# An antibody Fv against a Flavobacterium oxidoreductase

A proline marks this site, its rigid ring set in a loop among an aspartate, a histidine and an asparagine. The target is an SDR family NAD(P)-dependent oxidoreductase from Flavobacterium, possibly just one domain of it. Every structure and binding effect described here is computed, not measured.

Target sequence: MEKNTINTILITGGAGFIGSNLCEYFLSKGNKVVCLDNFATGHRHNLKDFIDHPNFLLIEGDIRNPADCEKAVQ

Starting Fv: VH: EVQLVESGGGLVQPGGSLRLSCAASGFSVSSAQIHWVRQSPGKGLEWVARILLQNDIRRYADSVKGRFTISADTSKNTAYLQMNSLRAEDTAIYYCSRPEWTPSGLKVYWGQGTLVTVSS VL: DIQMTQSPILLSASVGDRVTITCRASQDVGYFLAWYQQRTNGSPRLLIYSADNLASGVPSRFSGSRSGTDFTLTISSLQPEDIADYYCQQYNSATLTFGAGTKVEIK

Backbone model:
């Protein structure tokens, strides 16, 4: 059987429509998911079904801010 | 070097209260998920609570909900477990732990544990 | 809370034996299943995460597998230092749950 490949996945804009579905998809595969979103167009409602998951991390920040990007990539 | 050190255990009567501390070094509690896990001779390992300050997440096992409160103080880099209305069943060694996702996978750090005995 | 039913409770085997510990989740937990080892007087040690991923520093004789809600930890050739308690743990929900544990001993 093929082994499940597990990664930490960063989704920028992860609280948007497309981004939140990507978050849910990668989370469902056993990954650690980090969502970076400044909520300019993203919505907290899009995250409600998985914000509580132990492998999910929301970083409220902006991809244009180097400090927020550093937090997201560790 | 990442370290977690639990303290605050001891002997307490049923109905009493106790606060456990998990002093962290080598990482910031403000950006980590911290768990409390306990172990008793009859029940083995039991997950108790978790905190993720970044996302304002505090979650508890059904067995302790309403009696225990997890918190953290970033200025002291310490997580806490406030235990109220203690019962004999709460007698256990209490560990704090911190999962960390690294490029090479998941690593989980544990403290040495602190003993809580609830007895008349 | 999701229940994790672990078996056997006690496993006696000889050095070199292949041993298997199983864990069943009461509902789907996906791949969010870990295995821990705990030696006498020690803290728990992560062996397997995400059902079948070997943690860093863990000997390759340990492996994990998943079939639906059934999970297996295998030790391909039991060694004396593998005497310990073993626990599965699901982490697919807001709360986490350990199995009751398996004590492994050398007969």
């Amino acid at each position: 059987m093929e082994k499940n490949t597990i990664n930490t996945i960063l989704i920028t804009g992860g609280a948007g429509f497309i981004g939140s579905n990507l978050c849910e998809y990668f989370l469902s595969k056993g990954n650690k998911v980090v969502c970076l979103d400044n909520f300019a167009t993203g919505h907290r409602h899009n995250l409600k079904d998985f914000i509580d998951h132990p492998n999910f991390l929301l970083i409220e920040g902006d991809i244009r801010n180097p400090a927020d990007c550093e937090k997201a990539v560790q | 070097e990442v370290q977690l050190v639990e303290s605050g255990g001891g002997l307490v009567q049923p109905g009493g209260s106790l606060r456990l501390s998990c002093a962290a070094s080598g990482f910031s509690v403000s950006s980590a998920q911290i768990h409390w896990v306990r172990q008793s001779p009859g029940k083995g390992l039991e997950w108790v609570a978790r905190i993720l300050l970044q996302n304002d997440i505090r979650r508890y096992a059904d067995s302790v909900k309403g009696r225990f409160t997890i918190s953290a103080d970033t200025s002291k880099n310490t997580a806490y477990l406030q235990m109220n209305s203690l019962r004999a069943e709460d007698t256990a060694i209490y560990y704090c732990s911190r999962p960390e996702w690294t490029p090479s996978g998941l690593k989980v750090y544990w403290g040495q544990g602190t003993l809580v005995t609830v007895s008349s | 809370d999701i229940q994790m039913t672990q078996s056997p409770i006690l496993l006696s085997a000889s050095v070199g034996d292949r041993v298997t510990i199983t864990c069943r989740a009461s509902q789907d937990v996906g791949y969010f299943l870990a295995w821990y080892q705990q030696r006498t007087n020690g803290s728990p040690r992560l062996l397997i995460y995400s059902a079948d991923n070997l943690a860093s520093g863990v000997p390759s004789r340990f492996s994990g597998s998943r079939s639906g809600t059934d999970f297996t930890l295998t030790i391909s050739s039991l060694q004396p230092e593998d005497i310990a308690d073993y626990y599965c743990q699901q982490y697919n929900s807001a709360t986490l749950t350990f199995g009751a544990g398996t004590k492994v001993e050398i007969k």

Residues are numbered sequentially along each chain, not by an antibody convention. Each candidate is made from the best design so far and compared with it.

## 1. Heavy-chain I57D

Heavy-chain I57, in CDR-H2, only grazes target I51 and D52. With I57D, predicted binding worsens sharply. No reliable pose emerges, but the likely trouble is a new carboxylate repelling that of target D52. Isoleucine stays.

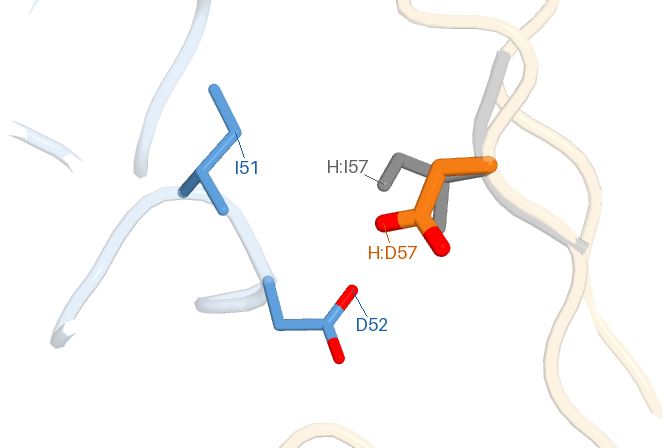
Heavy-chain I57D, laid onto the earlier pose, with target I51 and D52; close-ups show the old side chain in gray, the new in orange and target residues in blue. Throughout, dashed lines are the polar contacts of just the one model drawn; the text goes by what most predictions agree on, which may be fewer bonds.

## 2. Heavy-chain L52I

Heavy-chain L52 rests against L57 on a target strand. For the L52I variant, the computed result is a loss relative to the best design so far. Isoleucine merely brushes target F56 and L57, and light-chain contacts with target K29 and N4 disappear. Branching next to the backbone probably fits this spot poorly, and the swap is dropped.

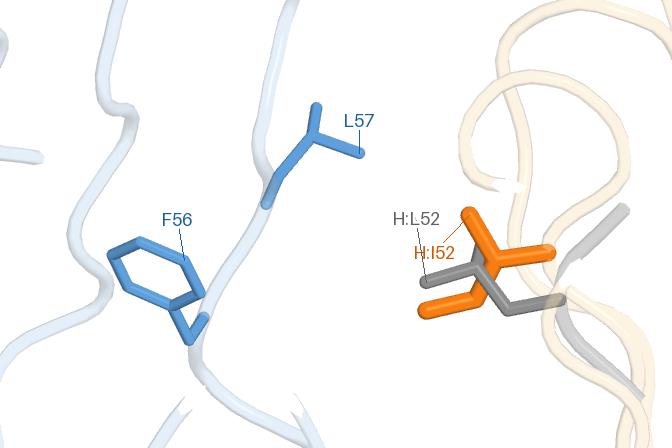
Heavy-chain L52I with target F56 and L57.

## 3. Heavy-chain Q54E

Heavy-chain Q54 also lies against target L57. When it is modified through Q54E, predicted affinity rises. Glutamate keeps that packing and adds a salt bridge to K71 on a target helix. The two side chains are nearly the same shape, so the charge is the likely source of the gain. E54 is carried forward.

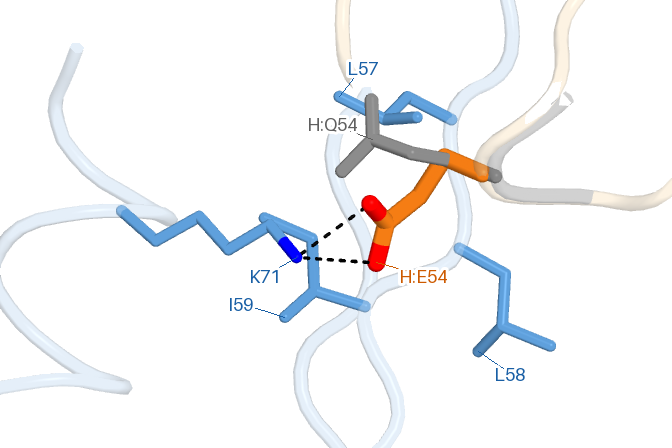
Heavy-chain Q54E with target L57, L58, I59 and K71.

## 4. Heavy-chain R50K + N55L

Heavy-chain R50 covers target P54 and hydrogen-bonds to the backbone of target D52. Heavy-chain N55 touches target L58 and bonds to its backbone. If R50K + N55L goes ahead, the best design so far is expected to remain much the better binder.

The candidate has no dependable pose and is discarded. Lysine lacks arginine's flat guanidinium group, and a leucine side chain cannot hydrogen-bond, so either swap could be responsible.

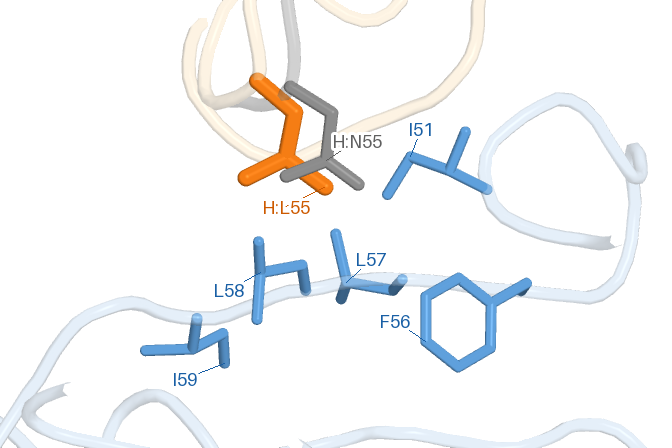
Heavy-chain N55L, laid onto the earlier pose, with target I51, F56, L57, L58 and I59.

## 5. Heavy-chain K107E + light-chain A94K

Heavy-chain K107 has no lasting target contact, while light-chain A94 sits against target D52. With both swaps in place, the target is predicted to be engaged about as well as before. E107 remains out of contact, and K94 packs against the aspartate without forming a salt bridge. Proximity of opposite charges is apparently not enough, and neither swap is kept.

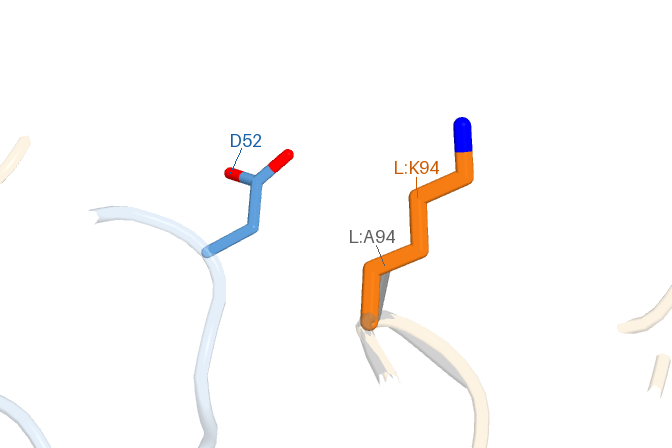
Light-chain A94K with target D52.

## 6. Light-chain Y49W + A94Y

Light-chain Y49, a framework residue, leans on target I6, and light-chain A94 adjoins target D52. Y49W + A94Y: a far worse binder, by prediction. The model settles on no convincing pose. Both swaps add bulk, and since position 94 accepts a flexible lysine, rigid rings may be what causes crowding at one site or both. The pair is set aside.

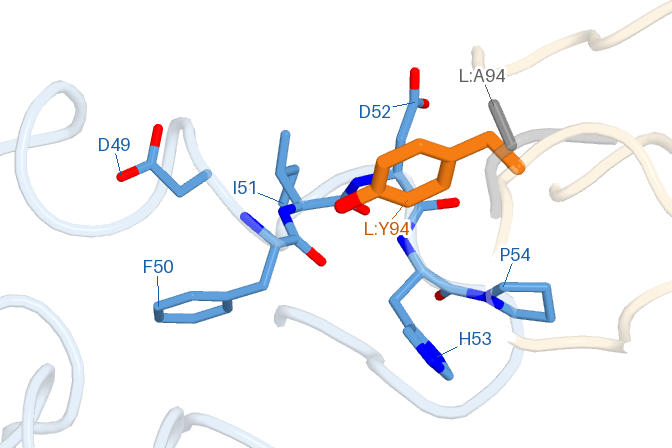
Light-chain A94Y, laid onto the earlier pose, with the target stretch from D49 to P54.

## 7. Heavy-chain E54L

Heavy-chain E54 packs against target L57 and pairs with target K71. Under E54L, modelled binding worsens. Leucine preserves the packing but loses the salt bridge. Glutamine, glutamate and leucine all reach L57, which suggests that the charge pair is what sets glutamate apart. E54 stays.

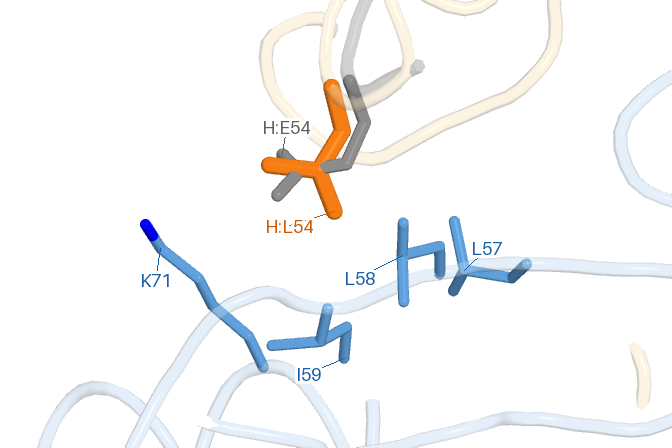
Heavy-chain E54L with target L57, L58, I59 and K71.

## 8. Heavy-chain L52Q + light-chain F32N

Heavy-chain L52 contacts target L57, and the ring of light-chain F32 lies among target L27, G30, H53 and N55. For this double variant, the predicted result is a gain over the best design so far.

Heavy-chain Q52 hydrogen-bonds to the backbone of target F56, and light-chain N32 to target H53 and the backbone of L27. Light-chain N92 gives up its own bond to H53. Elsewhere, heavy-chain I57 settles against target D52, heavy-chain W101 bonds to target N55, and light-chain Y31 forms a backbone-to-backbone bond with target S28. Amides seem to suit these exposed polar groups, though the two swaps cannot be credited separately. Both are carried forward.

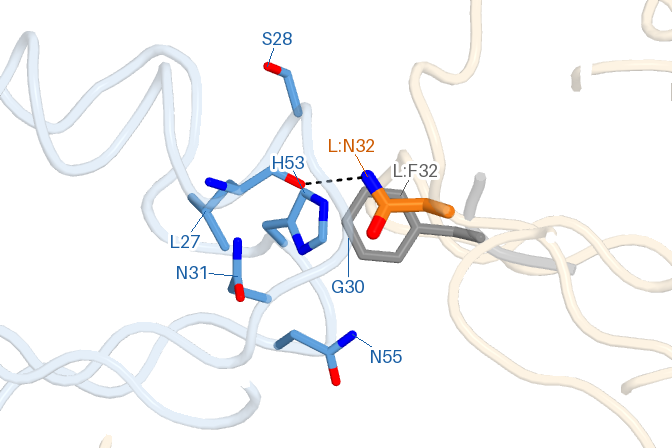
Light-chain F32N with target L27, S28, G30, N31, H53 and N55.

## 9. Heavy-chain R50M + light-chain Y31Q

Heavy-chain R50 spans target D52 and P54, while light-chain Y31 lies against target K29 and bonds to S28 through its backbone. After R50M + Y31Q, predicted affinity falls steeply, and no trustworthy pose remains. Each swap removes a flat group from the interface, which may cost packing on either side. Neither is adopted.

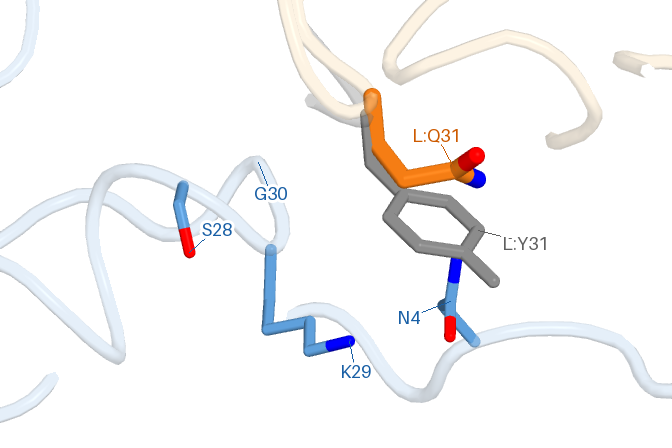
Light-chain Y31Q with target N4, S28, K29 and G30.

## 10. Heavy-chain R50W + light-chain G30N + N53M

Heavy-chain R50 again starts from its contacts with target D52 and P54. Light-chain G30 skims target S28, and light-chain N53 skims target K3 and N4. If these three swaps go ahead, the best design so far is expected to be roughly matched.

Heavy-chain W50 packs against D52 and P54 without arginine's hydrogen bond. In the light chain, Y91 gains contact with P54, N30 rests on S28, and M53 hardly reaches K3. Heavy-chain Q52 loses its bond to target F56. Added packing may offset the lost bonds, and the candidate is not kept.

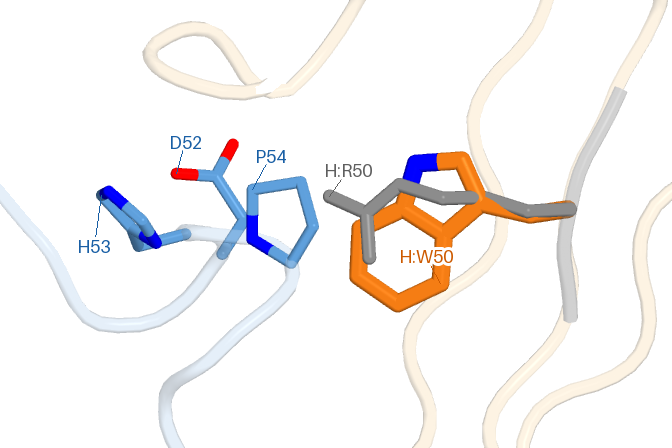
Heavy-chain R50W with target D52, H53 and P54.

## 11. Heavy-chain N55W + light-chain S50T + N53G

Heavy-chain N55 and light-chain S50 touch target L58 and G30 respectively, each bonding to its partner's backbone. Light-chain N53 is at the fringe, near target K3 and N4. With all three swapped, the target is engaged far worse in the model.

Tryptophan spreads over target L57, L58 and I59, threonine still touches G30, and glycine makes no steady contact. Both backbone bonds vanish, as do contacts from heavy-chain Q52, E54 and I57, although heavy-chain P103 gains a bond to target N7. More hydrophobic surface apparently cannot repay these losses, and the swaps are dropped.

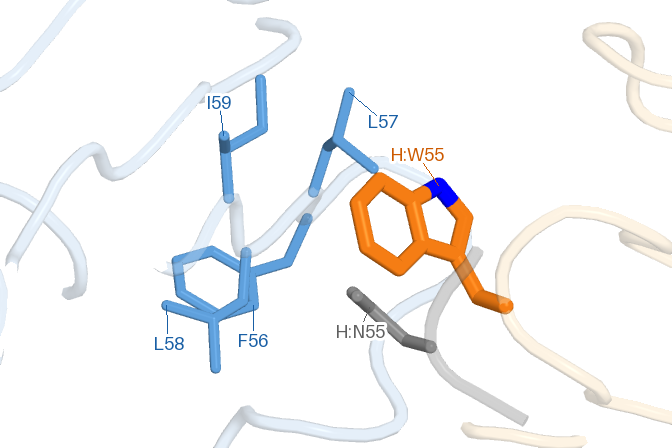
Heavy-chain N55W with target F56, L57, L58 and I59.

## 12. Heavy-chain R59L + W101S + light-chain D52V

Heavy-chain R59 forms a salt bridge with target D52, heavy-chain W101 packs against target K32 and N55 and bonds to the latter, and light-chain D52 touches target K3. The triple swap: a much worse predicted binder. No pose can be assigned with confidence. Losing a charge pair and a large ring together is a plausible cause, but no swap is isolated, and none is kept.

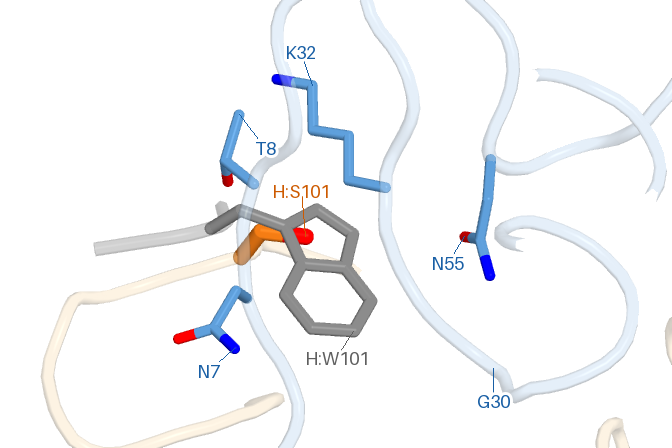
Heavy-chain W101S with target N7, T8, G30, K32 and N55.

## 13. Heavy-chain R50I + G105Q

Heavy-chain R50 contacts target D52 and P54, whereas heavy-chain G105 has no regular partner. With R50I + G105Q, computed binding worsens greatly. Neither new side chain holds a target contact. Heavy-chain Q33 gains packing on P54, but heavy-chain Q52 and I57 lose their holds on target F56 and D52. Isoleucine is probably too short to cover the loop, though the glycine swap may contribute. Both are discarded.

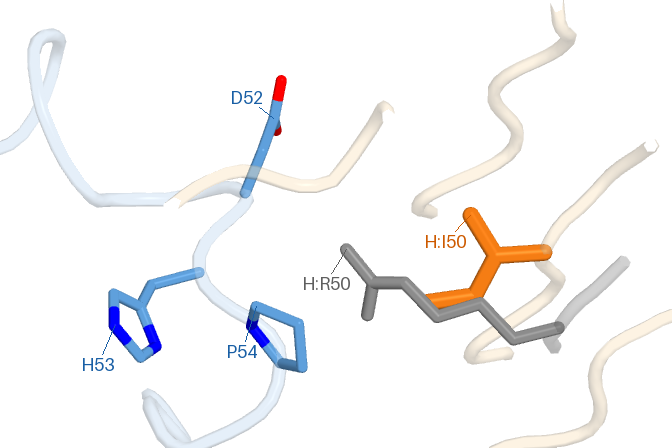
Heavy-chain R50I with target D52, H53 and P54.

## 14. Heavy-chain R50W + E100D + light-chain Y91M

Heavy-chain R50 meets target D52 and P54, heavy-chain E100 has no steady contact, and light-chain Y91 lies against target N55. For this variant, the predicted result is a gain over the best design so far.

Heavy-chain W50 covers target D52, H53 and P54, and light-chain M91 also packs against the proline. Heavy-chain D100 stays out of contact. Light-chain N32 gains a bond to target N55 as heavy-chain W101 loses one. Closer enclosure of the proline is a reasonable explanation, but R50W also appears in the level result of candidate 10, so the credit belongs to the combination. All three swaps are carried forward.

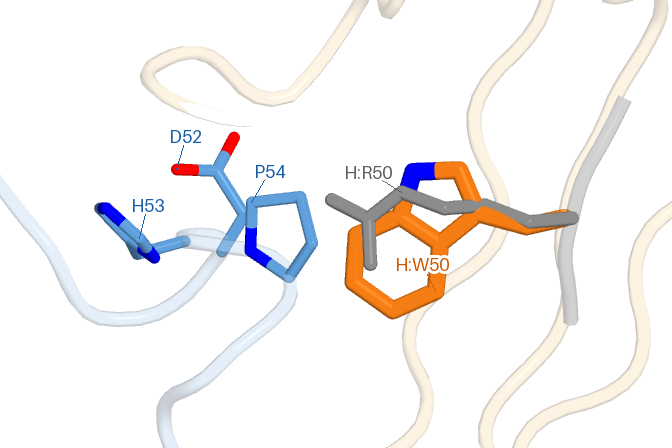
Heavy-chain R50W with target D52, H53 and P54.

## 15. Heavy-chain G105D

Heavy-chain G105, in CDR-H3, now just brushes target N7. When the binder is modified through G105D, its predicted affinity falls. Aspartate finds no partner, and both heavy-chain W101 and light-chain Y49 lose contact with N7. Glycine may allow a loop shape that a side chain disturbs, which would also fit candidate 13. G105 stays.

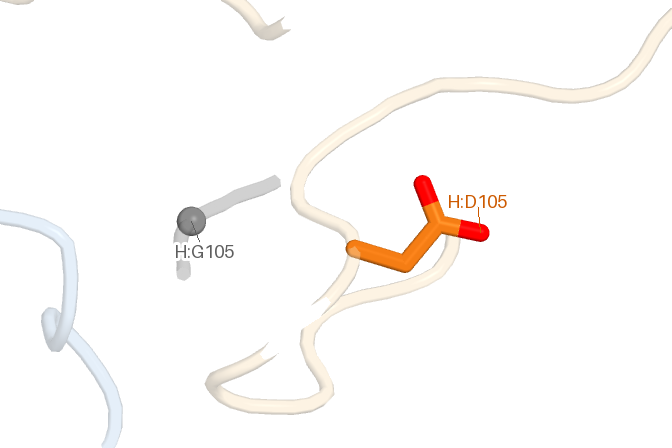
Heavy-chain G105D, with the old binder laid onto the new pose and no target residue near enough to draw.

## 16. Light-chain G30N + N53M

Light-chain G30 grazes target S28, and light-chain N53 grazes target K3, T5 and N7. If this pair goes ahead, the best design so far is predicted to be about equalled. N30 packs against S28 and M53 against T5, but these peripheral contacts seem to be worth little. The swaps are not retained.

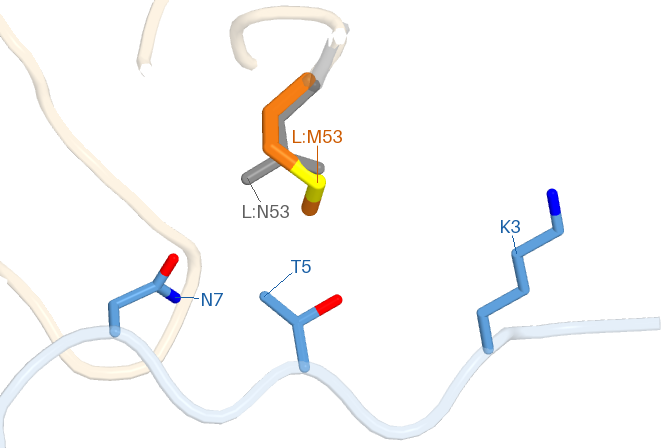
Light-chain N53M with target K3, T5 and N7.

## 17. Heavy-chain S104Q + light-chain Y31F + N53S

Heavy-chain S104 and light-chain N53 lightly touch target N7, the latter also K3 and T5. Light-chain Y31 contacts target S28 and K29. With the three swaps in place, modelled binding is about as good as before. Q104 still only skims N7, and S53 bonds to K3. F31 keeps both of tyrosine's contacts, suggesting that the hydroxyl is dispensable. The swaps are not adopted.

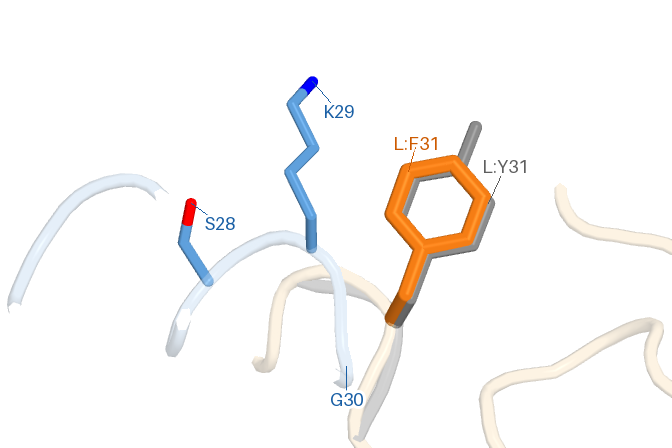
Light-chain Y31F with target S28, K29 and G30.

## The resulting design

The best design overall is candidate 14, carrying heavy-chain R50W + L52Q + Q54E + E100D and light-chain F32N + Y91M. It has a confidently modelled interface and is predicted to bind far better than the starting Fv.

Final Fv: VH: EVQLVESGGGLVQPGGSLRLSCAASGFSVSSAQIHWVRQSPGKGLEWVAWIQLENDIRRYADSVKGRFTISADTSKNTAYLQMNSLRAEDTAIYYCSRPDWTPSGLKVYWGQGTLVTVSS VL: DIQMTQSPILLSASVGDRVTITCRASQDVGYNLAWYQQRTNGSPRLLIYSADNLASGVPSRFSGSRSGTDFTLTISSLQPEDIADYYCQQMNSATLTFGAGTKVEIK

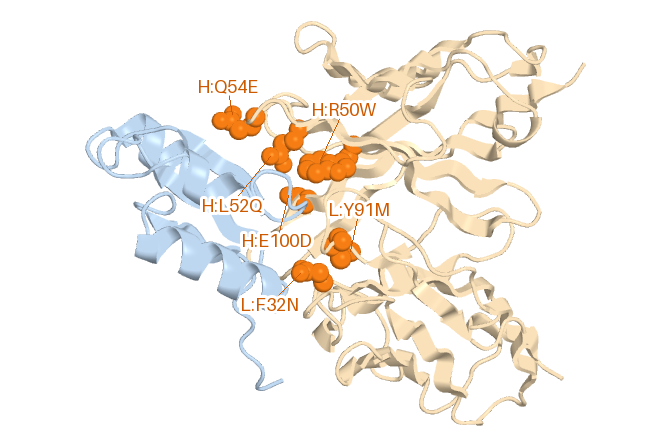
The whole final complex, with the target in pale blue, the binder in pale orange and side chains that differ from the start as orange spheres.

## What this target wants from a binder

The predictions favor enclosing target P54. Heavy-chain W50 and light-chain M91 and L96 pack around it, while heavy-chain Q33 bonds to its backbone. Heavy-chain position 50 seems to need a large, flat side chain, either tryptophan or arginine. Lysine, methionine and isoleucine appear only in much poorer candidates, though always alongside another swap.

They also favor two charge pairs: heavy-chain E54 with target K71, the best-supported single gain, and heavy-chain R59 with target D52. Exposed target backbone suits small polar side chains, with heavy-chain N55 at L58, light-chain N32 at L27 and light-chain S50 at G30. Glutamine at heavy-chain 52 arrives with a gain, although its bond to target F56 is not a steady feature of the final model. Aromatic rings serve at heavy-chain 101, against target N7, K32 and N55, and at light-chain 31, against target K29.

The changes to avoid, on these predictions, are an acid at heavy-chain 57 beside target D52, isoleucine at heavy-chain 52, loss of the charge at heavy-chain 54 and replacement of heavy-chain G105. Trading backbone hydrogen bonds for hydrophobic bulk, or enlarging light-chain 49 and 94 together, also looks costly. Extra contacts at the rim, from light-chain 30 and 53, bring little predicted benefit.